# Nanobody mutations against a YdbC family protein

The target is a YdbC family protein from Eubacteriales.

Target sequence: MRIESEITECVAVLSMNEKTGWQKELNYVSWGGDPPKLDIRDWAPDHEKAGRGARLTKAEAKRLREALEEMDLED

Starting nanobody, numbered sequentially rather than by an antibody scheme: QVQLVESGGGSVQAGGSLRLSCAASGTTSSINLVGWFRQAPGKEREGVAALIIGNGNTYYADSVKGRFTVSLDNAKNTVYLQMNSLKPEDTALYYCAASDRRIGVVRKPSSYDYWGQGTQVTVSA

Computed backbone of the complex, before any changes:
Amino acid sequence: MRIESEITECVAVLSMNEKTGWQKELNYVSWGGDPPKLDIRDWAPDHEKAGRGARLTKAEAKRLREALEEMDLED
Amino acid sequence: QVQLVESGGGSVQAGGSLRLSCAASGTTSSINLVGWFRQAPGKEREGVAALIIGNGNTYYADSVKGRFTVSLDNAKNTVYLQMNSLKPEDTALYYCAASDRRIGVVRKPSSYDYWGQGTQVTVSA
């Protein structure tokens, strides 16, 4: 069953597939009218289709920030 | 080659409103992200608002949500920042910025390639 989504705030475009136009994005998203949550997800062009992703609570996002902050991502 | 020129800054009493304009010229057809930043003396430049061209998605800093609105007039290549219910803490030099990149963090200055000279906004108590 499809649940309607609304992107309420754009935070980042993390990557894009130049051939398909799909983008991995970080947004605040409301699903089915629920309060917006932070969301990392693949999106089709023009946000026609929501792909695979994960919703994060504020607490999960804080812990993710802590984990990433200590990593060497320059390889 | 993109040039950005801000205007509309000035002095206003708390509770007042200002509308900033950012006129873009040059090869503007490649621009896909526009944003407004501000910097108060002794503070780091912070993202205020941004708009992704094409899909119309926006970003607002928590401190300005509900008070500021970013918009685009495509025919005039002009981005606006409507600032309502201004507070003394909104006092800063406001910059318009733009990017022709598709990847980036919307609130970070490093995501933007082109910058205006800035326009001063001063809000008195």
């Amino acid at each position: 069953m499809r649940i309607e989504s609304e992107i309420t705030e754009c935070v980042a475009v993390l990557s894009m597939n130049e051939k398909t136009g799909w983008q991995k994005e970080l947004n605040y998203v409301s699903w089915g009218g629920d309060p917006p949550k932070l969301d990392i997800r693949d999106w089709a062009p023009d946000h026609e289709k929501a792909g695979r992703g994960a919703r994060l609570t504020k607490a999960e996002a804080k812990r993710l920030r802590e984990a990433l902050e200590e990593m060497d991502l320059e390889d | 080659q993109v040039q950005l020129v801000e205007s509309g800054g000035g002095s206003v009493q708390a509770g007042g409103s200002l509308r900033l304009s950012c006129a873009a010229s040059g090869t503007t057809s490649s621009i896909n992200l526009v944003g407004w930043f501000r910097q108060a003396p002794g503070k780091e430049r912070e993202g205020v608002a941004a708009l992704i061209i094409g899909n119309g998605n926006t970003y607002y800093a928590d401190s300005v949500k509900g008070r500021f609105t970013v918009s685009l007039d495509n025919a005039k290549n002009t981005v606006y920042l409507q600032m309502n219910s201004l507070k003394p803490e909104d006092t800063a030099l406001y910059y318009c910025a733009a990017s022709d990149r598709r990847i980036g963090v919307v609130r970070k200055p490093s995501s933007y390639d082109y910058w205006g000279q800035g326009t001063q906004v001063t809000v008195s108590a």

All structures and binding outcomes here are computed predictions, not laboratory measurements.

## The three CDR loops

The first step mutates the nanobody with p.Asn32Phe in CDR1 and p.Arg102Leu in CDR3, and the predicted effect is negative. Asn32 has no lasting contact with the target, while Arg102 rests against target Met16. The mutant cannot be placed reliably on the target, so its contacts offer no explanation. The starting design stays.

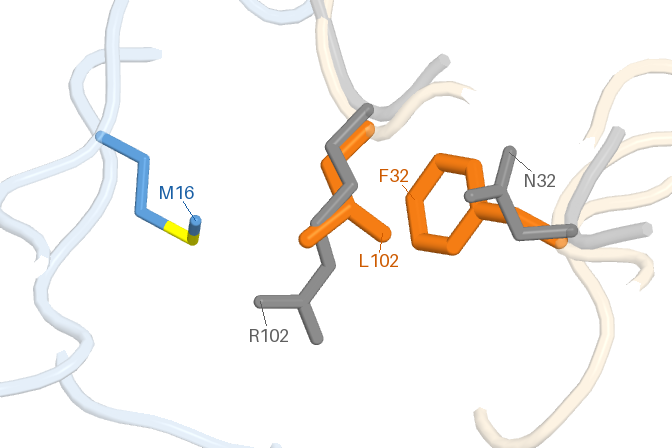
The mutations p.Arg102Leu and p.Asn32Phe with target Met16; in the close-ups, old side chains are gray, new ones orange and target residues blue. The close-ups each come from a single predicted structure, whose polar contacts are dashed; the text follows the consensus of the predictions, so the two can differ.

Next come p.Asn57Gln in CDR2 and p.Val105Tyr in CDR3, which together are predicted to impair binding. Asn57 only grazes target Ile7, Cys10 and His47, and Val105 sits against target Ala12. Both replacements are larger and may crowd the interface, but no dependable model of the complex confirms this. Neither is kept.

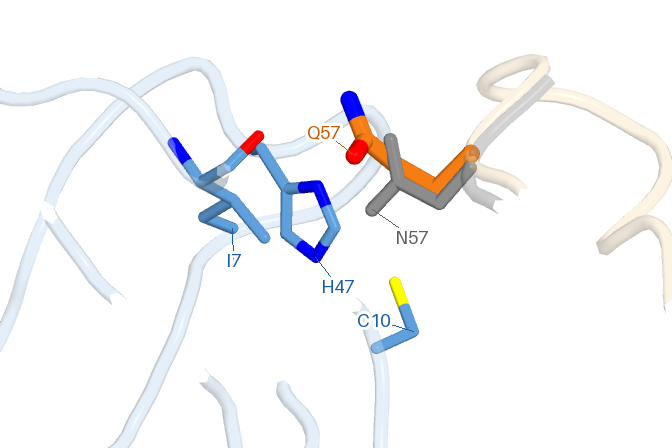
The mutation p.Asn57Gln with target Ile7, Cys10 and His47.

The CDR3 pair p.Ile103Leu and p.Gly104Asn is predicted to be harmless, though no improvement. Leu103 keeps isoleucine's contact with target Ser15 but loses target Leu14, while the binder's Tyr60 gains a backbone hydrogen bond to target Glu9. Asn104 preserves glycine's backbone hydrogen bond with target Val13, so there is apparently room for a side chain here. The starting design remains the reference.

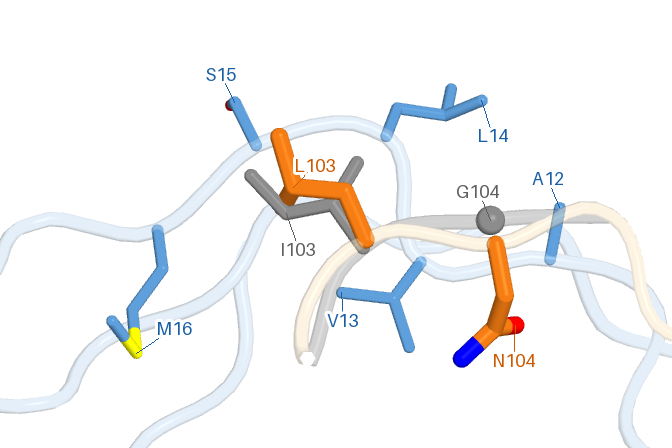
The mutations p.Ile103Leu and p.Gly104Asn with the target stretch from Ala12 to Met16.

With p.Asn57Ser and p.Gly104Trp, the nanobody is predicted to bind more tightly. Ser57 settles against target Cys10, which asparagine only brushed. Trp104 retains the backbone bond to target Val13 and lays its side chain over target Val11, Ala12 and Val13. Covering this nonpolar patch with a broad ring is a plausible source of the gain, although serine may contribute. This becomes the best design so far.

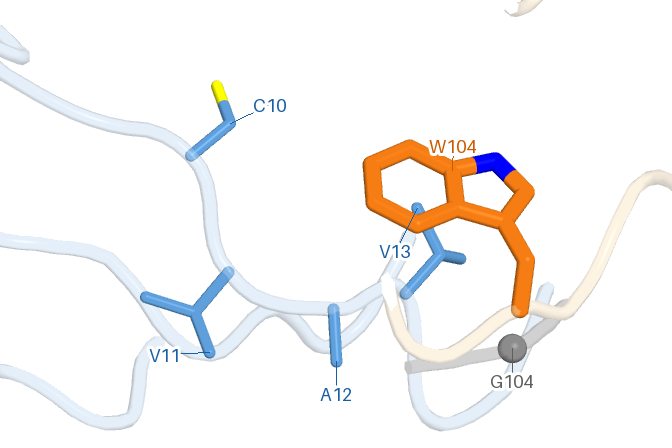
The mutation p.Gly104Trp with target Cys10, Val11, Ala12 and Val13.

## The target strand around Cys10

Adding p.Tyr59Phe in CDR2 and p.Val106Ala in CDR3 leaves predicted binding about the same. Like tyrosine, Phe59 only skims target Glu9 and Cys10, and it now also skims target Val11. Ala106 gives up valine's packing against target Val11 but holds the backbone hydrogen bond to it, which needs no particular side chain. The pair is not carried forward.

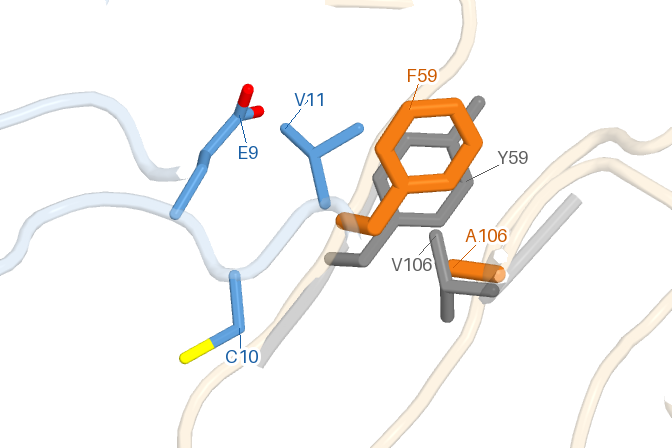
The mutations p.Val106Ala and p.Tyr59Phe with target Glu9, Cys10 and Val11.

At the same positions, p.Tyr59Lys and p.Val106Trp give a much poorer predicted binder. No reliable binding arrangement emerges. Lysine might seem a natural partner for target Glu9, but nothing shows such a pairing. Val106 lies backbone to backbone with target Val11, where a tryptophan may be too bulky. Both mutations are dropped.

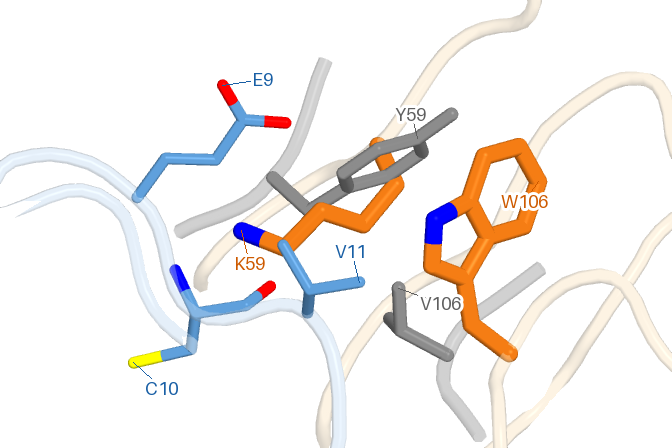
The mutations p.Tyr59Lys and p.Val106Trp with target Glu9, Cys10 and Val11.

## CDR3 near Met16, and its partners along the strand

The step combining p.Ser57Arg and p.Arg102Tyr is predicted to be harmful. Arg57 keeps serine's contact with target Cys10, reaches target Ile7 and hydrogen-bonds to target His47. Tyr102 still touches target Met16, but cannot form the salt bridge that Arg102 makes with target Glu18 in the best design so far. That loss may matter, or arginine may fit poorly at 57 despite its extra contacts. The pair is discarded.

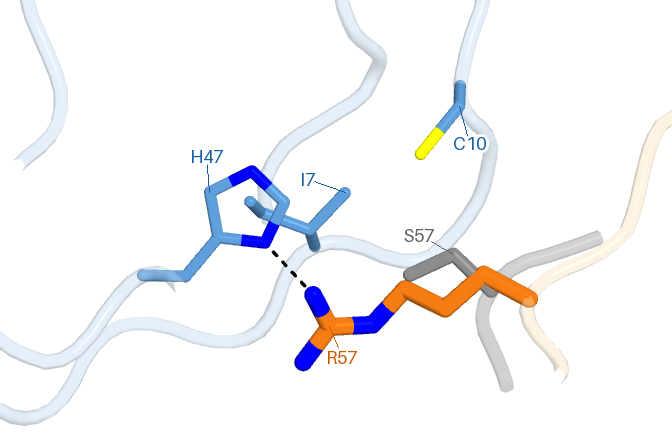
The mutation p.Ser57Arg with target Ile7, Cys10 and His47.

For p.Arg102Met with p.Trp104Leu, the predicted effect is strongly negative. Methionine removes the charge that pairs with target Glu18, and leucine offers less surface than tryptophan to target Val11, Ala12 and Val13. Either could matter, but the mutant's position on the target is too uncertain to tell. Arg102 and Trp104 stay.

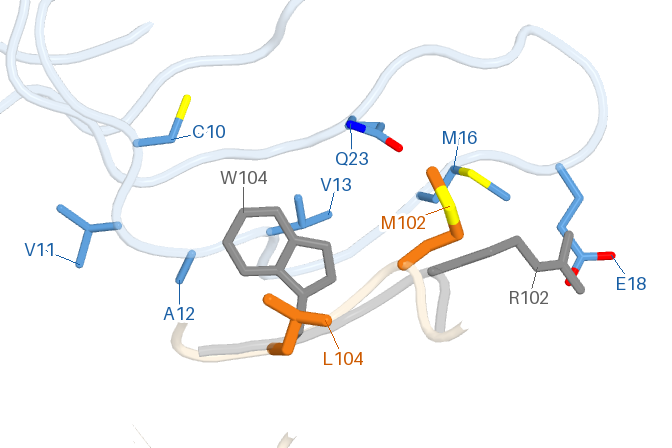
The mutations p.Trp104Leu and p.Arg102Met, with the variant laid onto the earlier design's pose, beside target Cys10 to Val13, Met16, Glu18 and Gln23.

A nanobody carrying p.Arg102Trp and p.Val105Ile is predicted to bind more weakly. Trp102 maintains contact with target Met16 but forfeits the salt bridge to target Glu18. Ile105 leans on target Ala12 as valine does, while the binder's Trp104 loses contact with target Val11. The best design so far is unchanged.

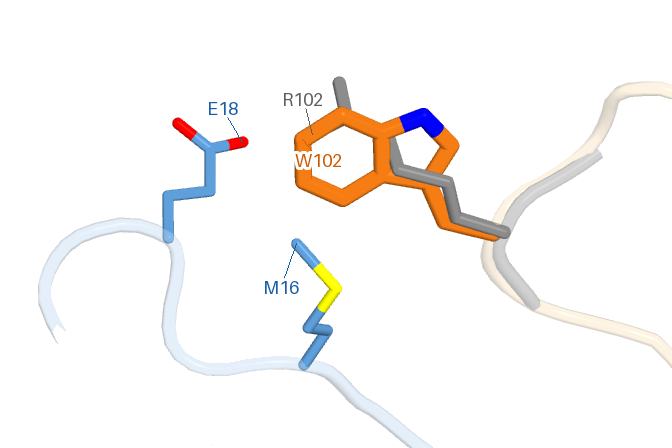
The mutation p.Arg102Trp with target Met16 and Glu18.

Pairing p.Val105Ile with p.Tyr59Met instead is predicted to improve binding. Met59 packs against target Glu9, which tyrosine hardly reached, perhaps because a flexible chain can follow the glutamate's carbon stem. Ile105 stays on target Ala12. The binder's Val106 gains target Cys10, while its Ser57 eases away from that residue and its Trp104 loses target Val11.

Since Ile105 appears in both steps, the previous setback probably owes more to Trp102. Met59 and Ile105 both join the best design so far.

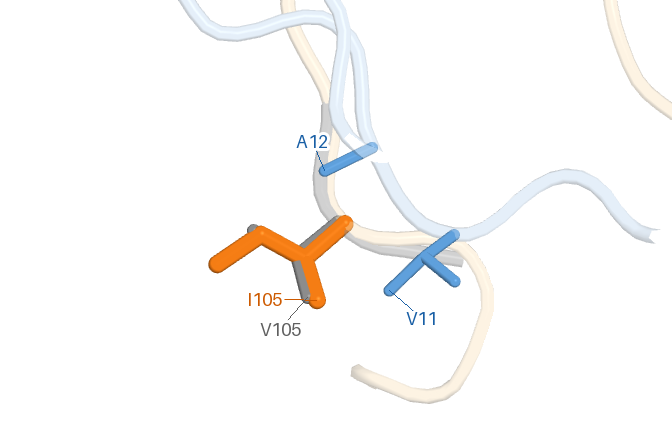
The mutation p.Val105Ile with target Val11 and Ala12.

## Where CDR2 and CDR3 meet the strand

Introducing p.Ile52Tyr in CDR2 and p.Val106Leu in CDR3 yields a poorer predicted binder. Tyr52 still touches target Cys10, and Leu106 keeps valine's packing on target Cys10 and Val11 and its backbone bond to the latter. The binder's Ser57, Met59 and Trp104 even gain packing. However, its Thr58 loses a backbone hydrogen bond with target Cys10, suggesting that the new side chains nudge CDR2 out of alignment. Neither is retained.

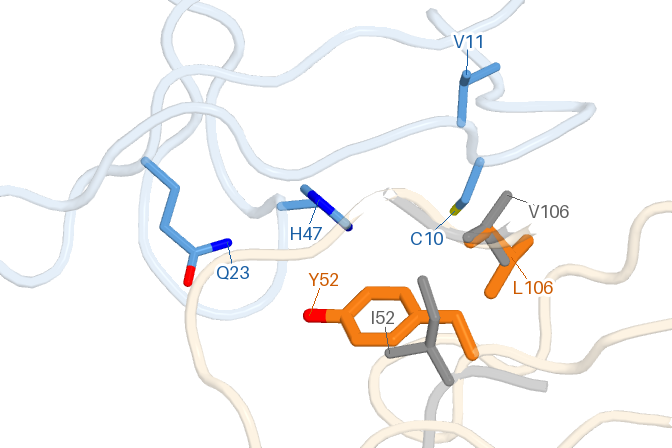
The mutations p.Val106Leu and p.Ile52Tyr with target Cys10, Val11, Gln23 and His47.

Two tyrosines, p.Arg102Tyr and p.Trp104Tyr, are predicted to be roughly neutral. Tyr102 touches target Met16, as Arg102 does; the arginine shows no salt bridge in the current model. Tyr104 keeps the packing and backbone bond with target Val13 but loses target Cys10 and Ala12, and the binder's Ile105 also leaves that alanine. Added contacts from the binder's Asn55 to target His47 and its Ser57 to target Cys10 may compensate. Arginine is evidently not indispensable at 102, but the pair is not adopted.

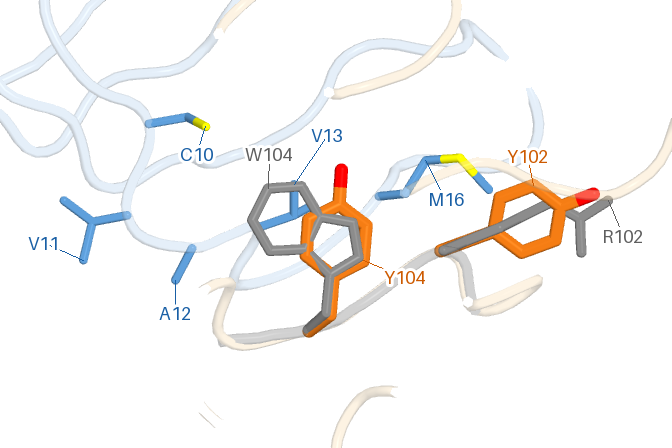
The mutations p.Trp104Tyr and p.Arg102Tyr with target Cys10 to Val13 and Met16.

The predicted effect of p.Arg102Glu with p.Val106Ala is negative. Glu102 still meets target Met16, but brings a negative charge near target Glu18. Ala106 holds its backbone bond while losing the packing on target Cys10 and Val11. Alanine was tolerated earlier alongside Phe59, so charge repulsion is a reasonable suspect, though the lost packing may also count. Both are set aside.

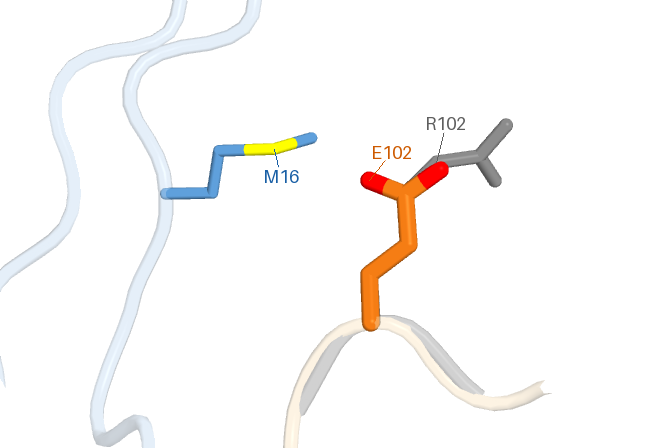
The mutation p.Arg102Glu with target Met16.

## The strand from Ile7 to Met16

Together, p.Arg102Leu and p.Trp104Gly are predicted to impair binding severely. Leu102 touches target Val13 rather than Met16. Gly104 preserves the backbone bond to target Val13, but all of tryptophan's packing on target Cys10, Ala12 and Val13 disappears. The binder's Asn55 and Ser57 gain the same contacts as in the double tyrosine mutant, this time without any ring covering the strand. That exposed surface may explain part of the drop, and the mutations are rejected.

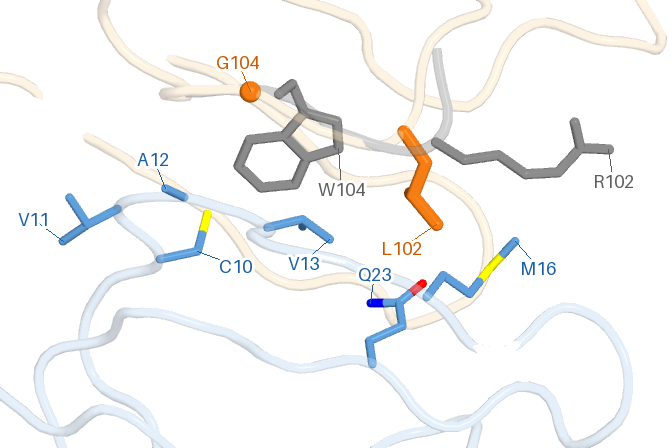
The mutations p.Trp104Gly and p.Arg102Leu with target Cys10 to Val13, Met16 and Gln23.

The combination of p.Ser57Ile and p.Ile103Val is predicted to be helpful. Ser57 makes only glancing contact with target Ile7, Cys10 and His47, whereas Ile57 packs against target Ile7, Glu9 and Cys10. A branched, nonpolar side chain seems well matched to this largely hydrophobic spot. Val103, though smaller than isoleucine, extends its contact from target Ser15 to target Val13 and Leu14 too. Both enter the best design so far.

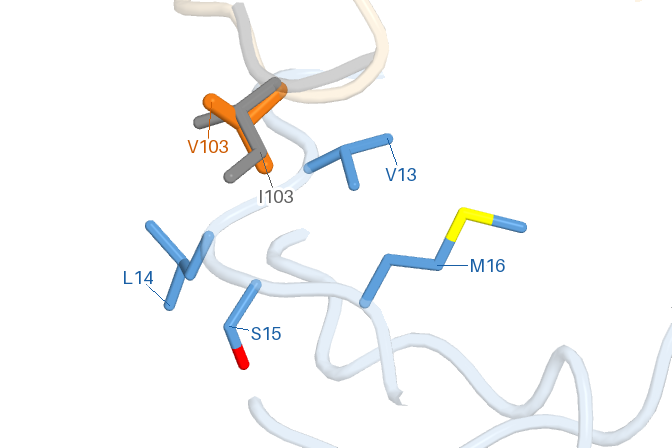
The mutation p.Ile103Val with target Val13, Leu14, Ser15 and Met16.

With p.Arg102Pro and p.Trp104Ile, the design is predicted to bind far more weakly. Here Arg102 again pairs with target Glu18 and touches target Met16, while Trp104 covers target Cys10, Ala12 and Val13. Proline removes the charge and restricts the backbone, and isoleucine removes the ring. The mutant has no trustworthy modelled pose, so these explanations remain inferences. It is not kept.

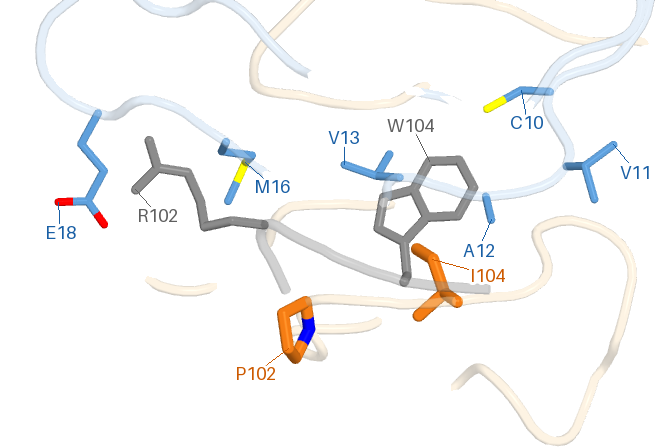
The mutations p.Arg102Pro and p.Trp104Ile with target Cys10 to Val13, Met16 and Glu18.

The CDR3 mutations p.Val103Ile and p.Ser111Asn make little difference to predicted binding. Ile103 keeps target Val13 and Ser15 but loses target Leu14, and neither serine nor asparagine at 111 steadily touches the target. Because restoring isoleucine at 103 costs so little, Ile57 probably supplied most of the gain it shared with Val103. The best design so far stands.

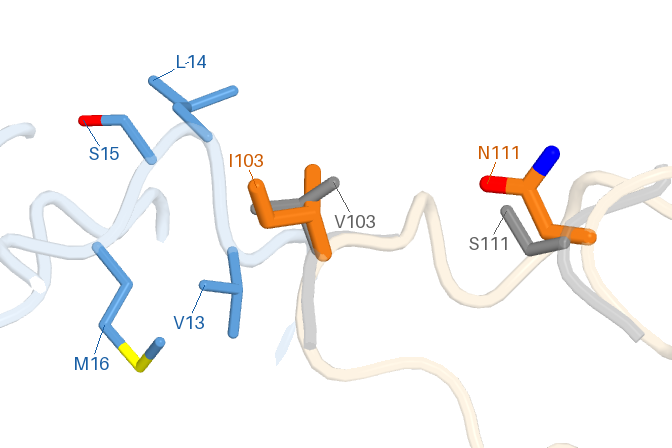
The mutations p.Val103Ile and p.Ser111Asn with target Val13, Leu14, Ser15 and Met16.

## The whole interface

The best design overall differs from the start by p.Asn57Ile, p.Tyr59Met, p.Ile103Val, p.Gly104Trp and p.Val105Ile. It is predicted to bind far more tightly, and its interface is modelled with confidence.

Final sequence: QVQLVESGGGSVQAGGSLRLSCAASGTTSSINLVGWFRQAPGKEREGVAALIIGNGITMYADSVKGRFTVSLDNAKNTVYLQMNSLKPEDTALYYCAASDRRVWIVRKPSSYDYWGQGTQVTVSA

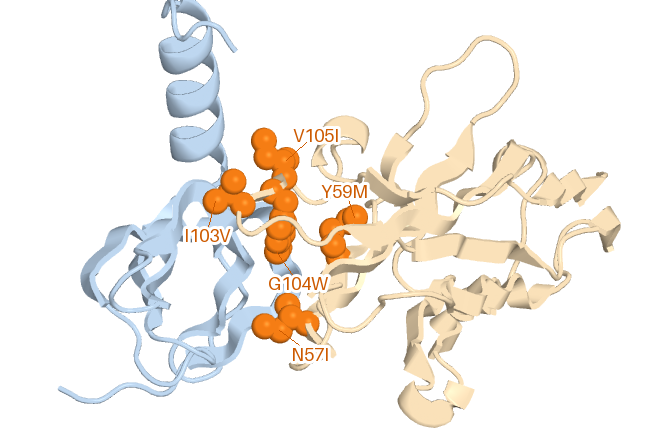
The whole final complex, with the target in pale blue, the binder in pale orange and the side chains that differ from the start as orange spheres.

The predictions favor a binder that follows the target strand from Ile7 to Met16 backbone to backbone. The binder's Thr58, Val106 and Trp104 hydrogen-bond in this way to target Cys10, Val11 and Val13, respectively.

Around those bonds, they favor nonpolar side chains that fit closely. In CDR2, these are Ile52 on target Cys10, Ile57 on target Ile7, Glu9 and Cys10, and Met59 along target Glu9. CDR3 does best with a broad aromatic ring at 104 and modest aliphatic residues at 103, 105 and 106. Positive charges complete the interface: framework Lys65 pairs with target Glu9, and the binder's Arg102 touches target Met16 and, in some models, pairs with target Glu18.

The predictions argue against added bulk at binder positions 52 and 106, tyrosine at 105, long polar side chains at 57 and lysine at 59. They also disfavor giving up the ring at 104 together with the arginine at 102, where only tyrosine was ever tolerated as a replacement. Since mutations were tested in pairs, these preferences are firmer for the combinations than for any single residue.